# Mutating a helical minibinder against thiamine-phosphate pyrophosphorylase

A helical asparagine stood out at this site on Bacteroides thiamine-phosphate pyrophosphorylase, because both helices of an 81-residue minibinder converged on it. All structures and outcomes here were computed, with each verdict drawn from a predicted interface rather than an experiment.

Target: MKLIIITSPDFIPDEARIVTELFKAGLDLLHVRKPDADVHAVENLLQGIAPEYRTRIVIHDFFSLKDKYLLGGIHLNSRHPEAPANYEGILSRACHSLEEVETTVSLFNYVLMSPVYDSISKQGYRSGYSKVELKQAQESGVIHEKVVALGGISEVNLAEIKSLGFGGAALLGDIWNRYHTWKDAEELLAHFRRLKKIA

Starting binder: SAERERLKRRLKRLYKAVARISDRFFARLDRALDRALAAAGGEGEEAERIRRRFKRIRHFYDDIFVPILSEIQMAIYLLDN

Here is the predicted structure of the unmutated complex.
Amino acid sequence: MKLIIITSPDFIPDEARIVTELFKAGLDLLHVRKPDADVHAVENLLQGIAPEYRTRIVIHDFFSLKDKYLLGGIHLNSRHPEAPANYEGILSRACHSLEEVETTVSLFNYVLMSPVYDSISKQGYRSGYSKVELKQAQESGVIHEKVVALGGISEVNLAEIKSLGFGGAALLGDIWNRYHTWKDAEELLAHFRRLKKIA
Amino acid sequence: SAERERLKRRLKRLYKAVARISDRFFARLDRALDRALAAAGGEGEEAERIRRRFKRIRHFYDDIFVPILSEIQMAIYLLDN
């Protein structure tokens, strides 16, 4: 099962080096998502990441940077719902229901299905899926290797996600909220190595 | 919508407030570790026991803070996507 990390929405100290170490530890893809940043701040991050890993980077914003830095691809979202004309590269999008996955996944290299586990949102409590619902989606073939689980993913549920036939899991807070800037990234990287053994 | 953007801004403020509490706690924990190691001579078996004890304390509090921060963060993500 592939592991994907979505960047923290804020820039963190030493981020480019930490990302490079995550790739060395076996990270499959990095999703660079900085929704409040200008393009120059995103460029500075990309320039600091070891060049050999840039083909494993997927960006959520500033799609012209994909060709400028020879990145792996782009991720479509509500801010940028359309790919550029004649786009070539990794193409992914967000999906917020099993129906949306089923109707759209064939058009993409992979999709992020969220939330798989419970989350709170403006529109009320957004429940994830029951174990029965996920199992039925696996058996019907809606969940398969092109579907990446997002939302509430942590060490305690990663083995379940793998057993359900997801092609990957995307991590955000379970990784980045372990980084405490007064120390090095040792604990964050140790945690990622534990996740990698499960994946 | 303007209401969704207002909620997203409030959640961002909440995330930052909780993150600041977490960061201050771990900074204090690290200073306490440094003092304990200095009192034990900085190396040897007692120093290693102190490091293991502080690592357990650190993991216990990560298990409290990380889920809280991560839930707020995911809520912000879903409002934006």

That asparagine, target N177, met binder Y15 on helix 1 and V66, L69, S70 and Q73 on helix 2. Each candidate was made from, and compared with, the best design so far, called the reference.

## K12R

Binder K12, on helix 1, formed a salt bridge with target D36. Arginine left predicted binding about the same. The bridge persisted, suggesting that either positive side chain served.

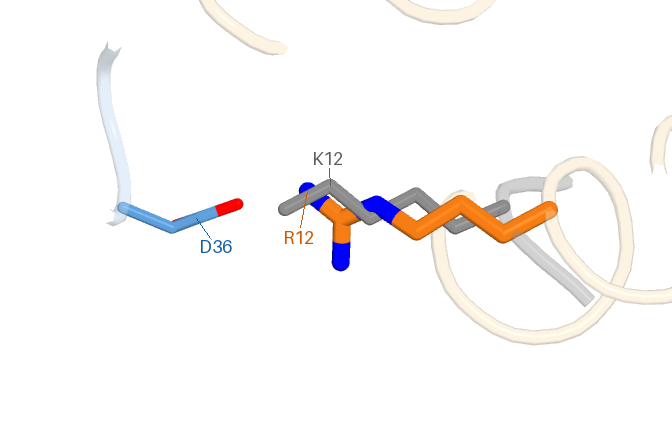
K12R beside target D36, with the old side chain gray, the new one orange and target residues blue. In every panel, a dashed line is a polar contact in that particular model; a bond that most other predictions lack is treated as absent in the text.

## S22D

Binder S22, on helix 1, only grazed target H180. With aspartate, predicted binding hardly moved. The new side chain hydrogen-bonded to H180, perhaps gaining only enough to repay the cost of shedding water.

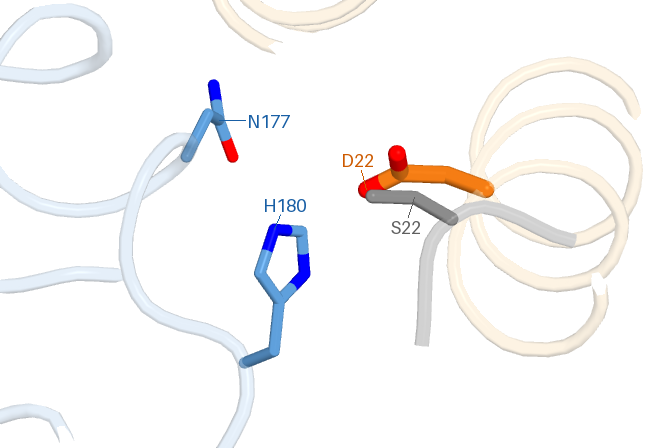
S22D with target N177 and H180.

## E3T

Binder E3, early in helix 1, had no lasting contact with the target. Threonine made no appreciable difference to predicted binding. It merely brushed target Q123 and was probably too peripheral to matter.

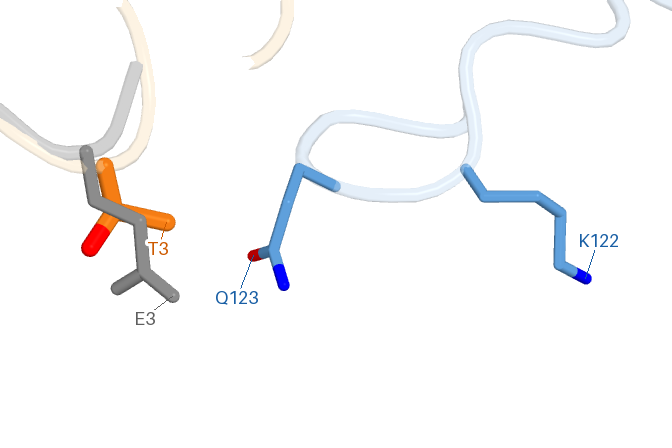
E3T near target K122 and Q123.

## A19R

Binder A19, on helix 1, also lacked a consistent partner. Predicted binding was stronger with arginine, and this candidate became the reference. R19 hydrogen-bonded to target N177 and the backbone of Y179. Its length probably carried hydrogen-bond donors across a gap that alanine could not span.

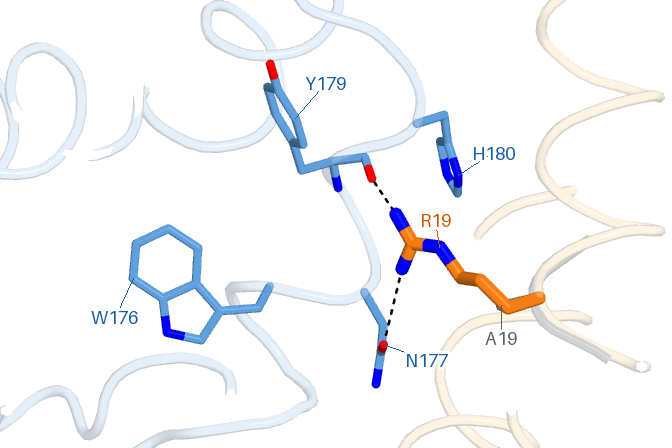
A19R with target W176, N177, Y179 and H180.

## K12N+D80Y+N81D

Binder K12 paired with target D36. At the end of helix 2, binder D80 formed a salt bridge with target R33 and bonded through its backbone to S78, while the binder's terminal N81 rested on target H96.

Predicted binding was essentially unchanged, so the reference stood. N12 lost its salt bridge, although binder K8 took up D36. Y80 kept the backbone bond and lay against target R79. D81 formed salt bridges with target R33 and R79 and hydrogen bonds with N77 and H96. Gains and losses may have cancelled.

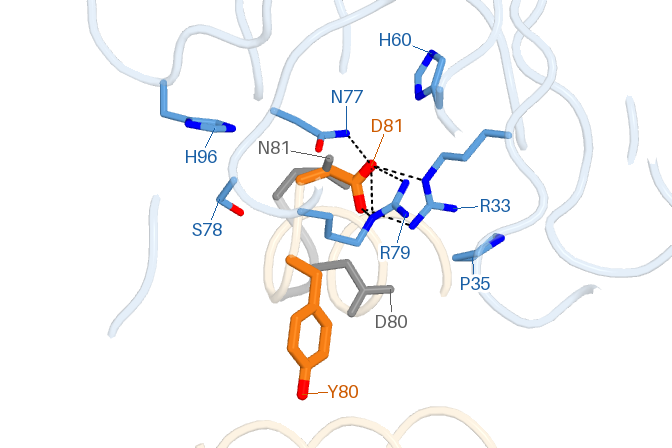
D80Y+N81D among target R33, N77, S78, R79 and H96.

## R19Y+S70T+Y77R

Binder R19 bonded to target N177 and Y179. On helix 2, binder S70 bonded to target G173 and N177, and binder Y77 nestled against target I6, R33 and L150.

Predicted binding was far weaker, and the candidate was dropped. It could not be placed reliably, leaving its contacts unknown. Arginine at 77 plausibly forced a positive charge among hydrophobic residues and beside R33, but the other mutations could also have been responsible.

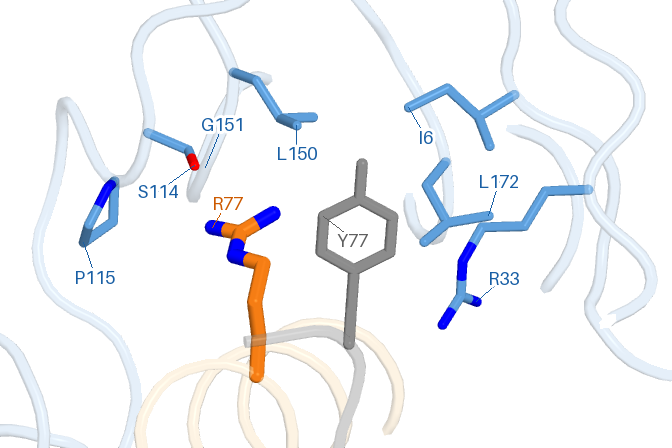
Y77R overlaid on the earlier design's pose, with target I6, R33, L150 and L172.

## D62S+E71R+N81D

On helix 2, binder D62 hydrogen-bonded to target H180 and binder E71 leaned on target I120. The binder's N81 lay against target H96.

Together the mutations gave stronger predicted binding, and all were carried forward with A19R as the new reference. S62 hydrogen-bonded to target T181 and W182, whereas R71 only skimmed the target loop at D118 to I120. D81 bonded to target H96 and, through its backbone, to S78. Binder R19 also shifted onto target H180. A better polar fit at both ends of the site may explain the gain, though no single mutation could be credited.

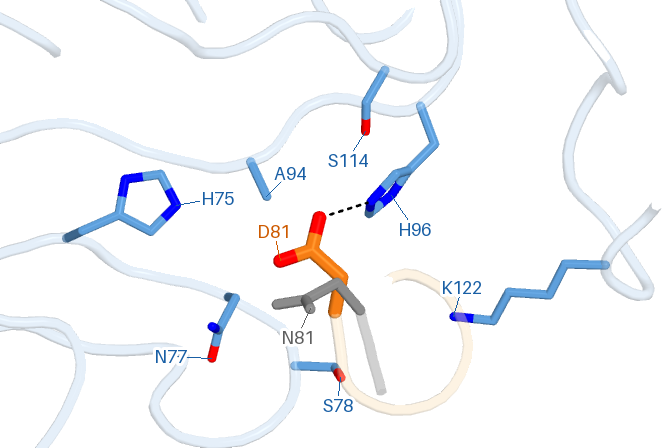
N81D with target N77, S78, H96 and K122.

## M74Y

Binder M74, on helix 2, lay against target S119, L150 and G151. Tyrosine produced comparable predicted binding. Its ring still covered L150 and G151, so this patch apparently accepted either a flexible or an aromatic surface.

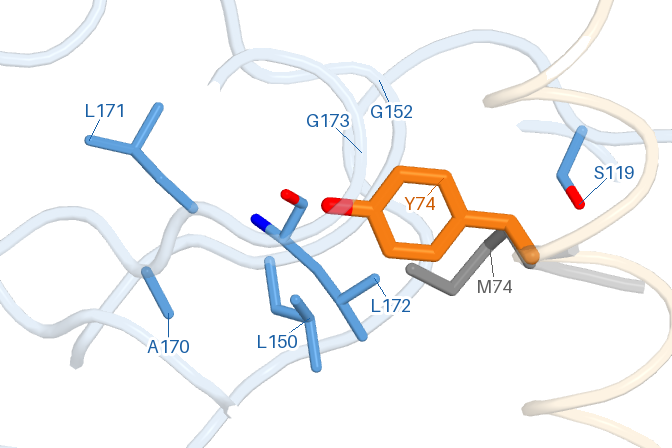
M74Y with target S119, L150 and L172.

## D63Y+L79Q+D80T

On helix 2, binder D63 formed a salt bridge with target R178, binder L79 had no regular partner, and binder D80 touched target S78 and R79.

Predicted binding stayed level. Neither Y63 nor Q79 engaged the target, and T80 made only glancing contact. Binder D81 traded target H96 for R33 and N77. The lost interactions were presumably dispensable or offset by this rearrangement.

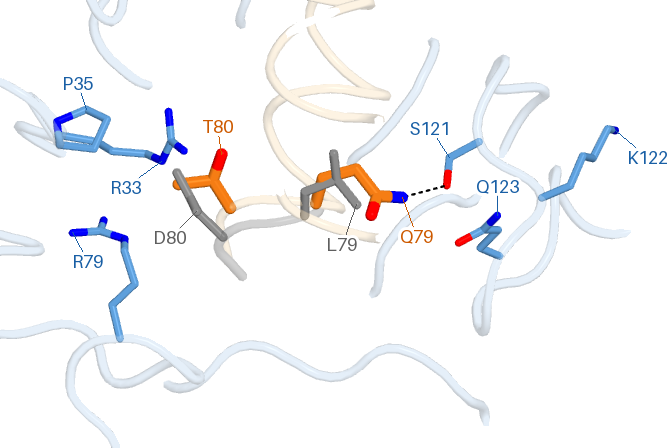
L79Q+D80T near target R33, P35, R79 and S121.

## L78I

Binder L78, on helix 2, sat against target P115. Its isomer isoleucine neither strengthened nor weakened predicted binding appreciably. It kept P115 and also reached target S114, suggesting that similar hydrophobic bulk did the same job.

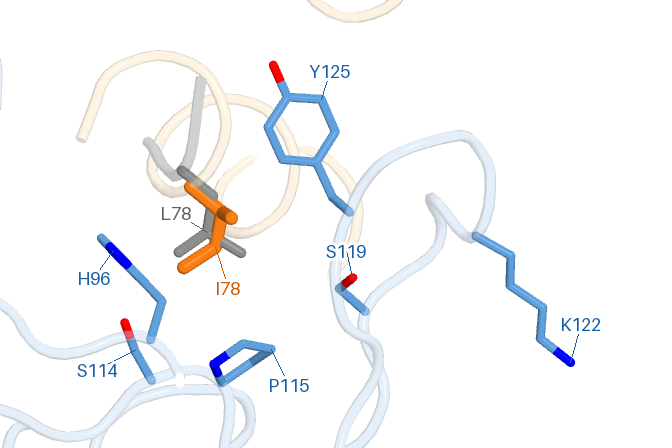
L78I beside target S114 and P115.

## F26Y+V66H+D81S

Binder F26, on helix 1, touched target T181, while binder V66 covered target N177 and R178. The binder's D81 bonded to target S78 and H96.

This combination weakened predicted binding and was set aside. Y26 moved to target H180, H66 added hydrogen bonds to the backbone of target G173 and D174, and S81 still bonded to S78 and H96. Losing the negative side chain or confining a polar histidine may have outweighed the added bonds, but the effects could not be separated.

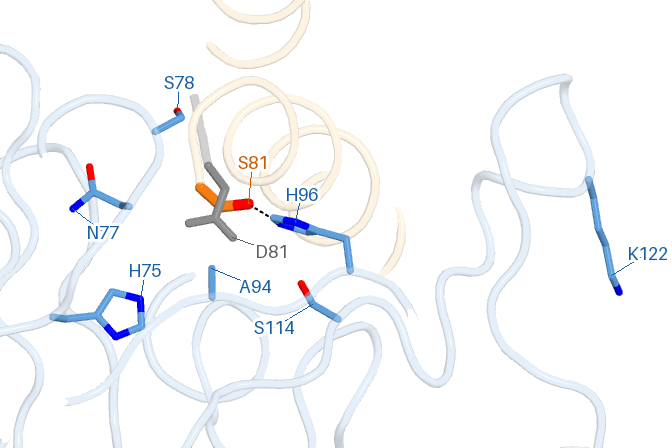
D81S with target N77, S78 and H96.

## Y15R

Binder Y15 lay against target N177 and hydrogen-bonded to it. Predicted binding held steady with arginine, even though R15 left N177 and only brushed target P9 and D10. The other binder residues around N177 may have made the tyrosine redundant.

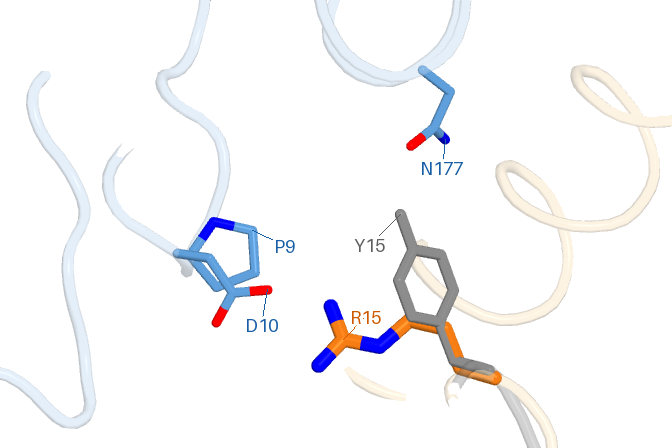
Y15R with target P9, D10 and N177.

## D23V

Binder D23, on helix 1, hydrogen-bonded to target H180. Valine had little effect on predicted binding. The bond disappeared and binder R19 also left H180, but binder F26 moved onto it and binder D30 reached target T181 and K183, possibly compensating.

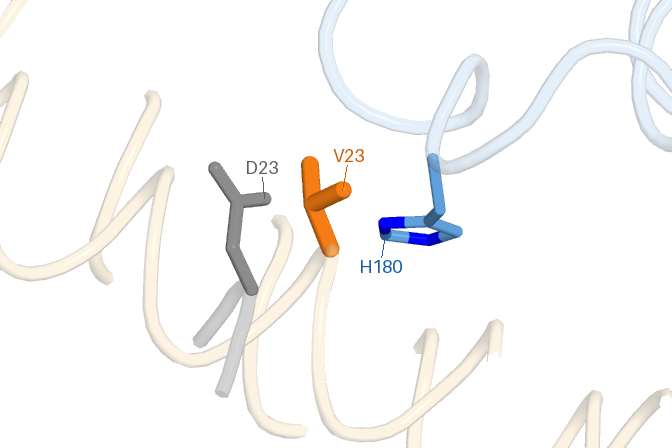
D23V beside target H180.

## F26Q

The ring of binder F26 rested on target T181. With glutamine, predicted binding was much as before. Q26 scarcely reached T181, which suggested that an aromatic contact was not essential here.

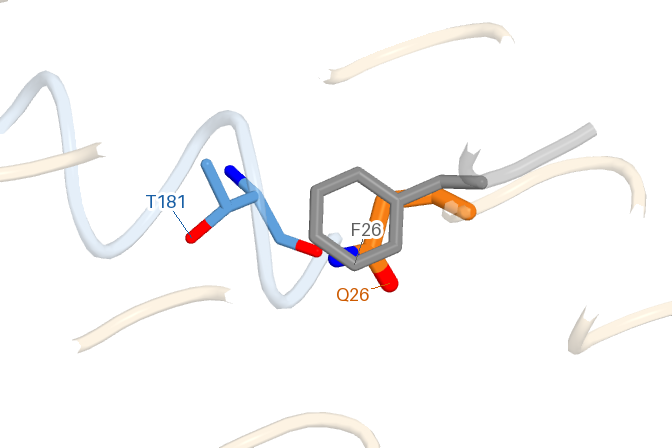
F26Q beside target T181.

## L79Q

Binder L79, which had no stable target contact, was now mutated alone. Predicted binding remained similar. Q79 made only passing contact with target S121, consistent with a position at the rim of the interface.

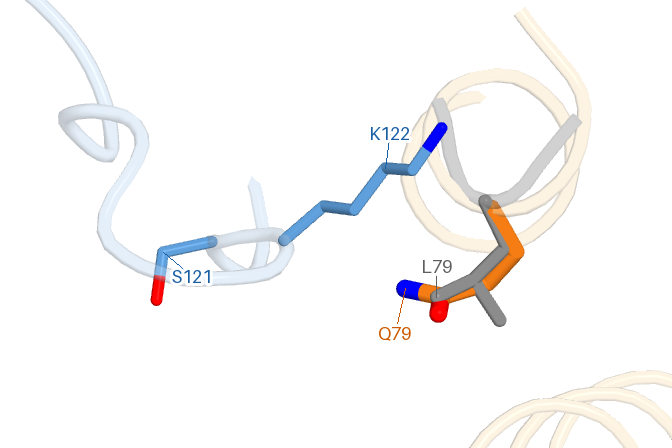
L79Q near target S121 and K122.

## F26Y+Q73N+D81N

Binder F26 touched target T181, binder Q73 lay on target L172 while bonding to N177, and binder D81 held target S78 and H96.

Weaker predicted binding followed, so the reference was kept. Y26 shifted to target H180. The shorter N73 retained N177 but lost L172, and N81 only hovered near its former partners. Loosening the end of helix 2 was a plausible cause, although F26Y could have contributed.

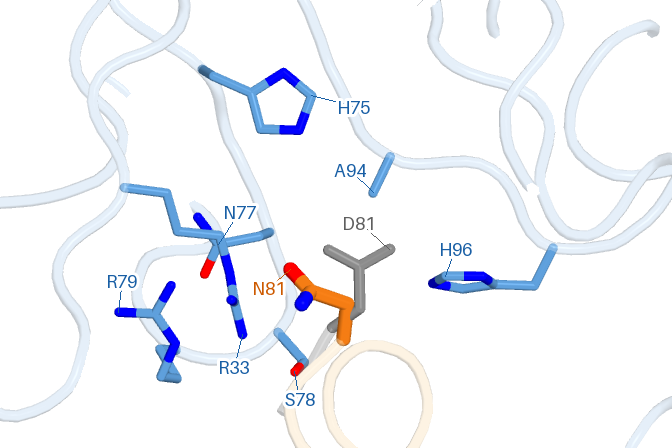
D81N among target R33, N77, S78, R79 and H96.

## D81K

Binder D81, bonded to target S78 and H96, had its side-chain charge reversed with no accompanying mutation. Predicted binding was weaker, and aspartate stayed. K81 kept a backbone bond to S78 and lay along target H96 and Y125, but lost the hydrogen bond to H96.

With target R33 and R79 nearby, this region probably preferred a short, negative side chain. That reading also fitted the serine and asparagine candidates, although the neutral result of K12N+D80Y+N81D showed that aspartate did not guarantee a gain.

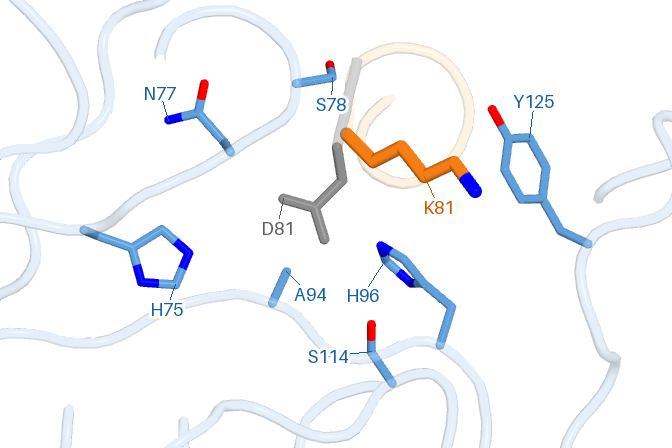
D81K with target S78, H96 and Y125.

## A19R+D62S+E71R+N81D

The best design overall carried A19R+D62S+E71R+N81D. Its interface was modelled with confidence, and its predicted binding was far stronger than that of the starting binder.

Final binder: SAERERLKRRLKRLYKAVRRISDRFFARLDRALDRALAAAGGEGEEAERIRRRFKRIRHFYSDIFVPILSRIQMAIYLLDD

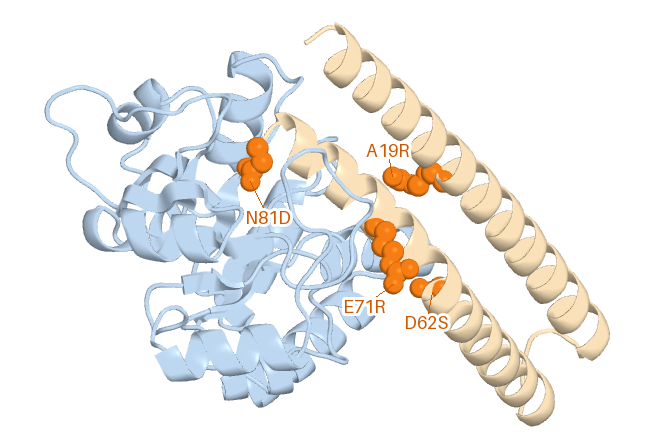
The whole final complex, with the target pale blue, the binder pale orange and side chains that differ from the start as orange spheres.

Along target N177 to W182, the predictions favored polar partners, most clearly a long hydrogen-bond donor such as arginine at binder position 19. A small hydroxyl at 62 suited the same stretch, though it was tested only alongside E71R and N81D. Binder V66, L69, S70 and Q73 surrounded target N177.

Farther along helix 2, the models favored keeping nonpolar bulk: methionine or tyrosine at 74, Y77 against target I6 and L150, and leucine or isoleucine at 78 against target P115. At position 81, beside target S78 and H96, they favored aspartate. Binder positions 3, 12, 15, 22, 23, 26 and 79 tolerated the single mutations tried.

The predictions argued against lysine at 81 and against both combinations that removed its aspartate. They argued most strongly against R19Y+S70T+Y77R, which altered the polar partners of target N177 while putting a charged residue at a largely hydrophobic contact.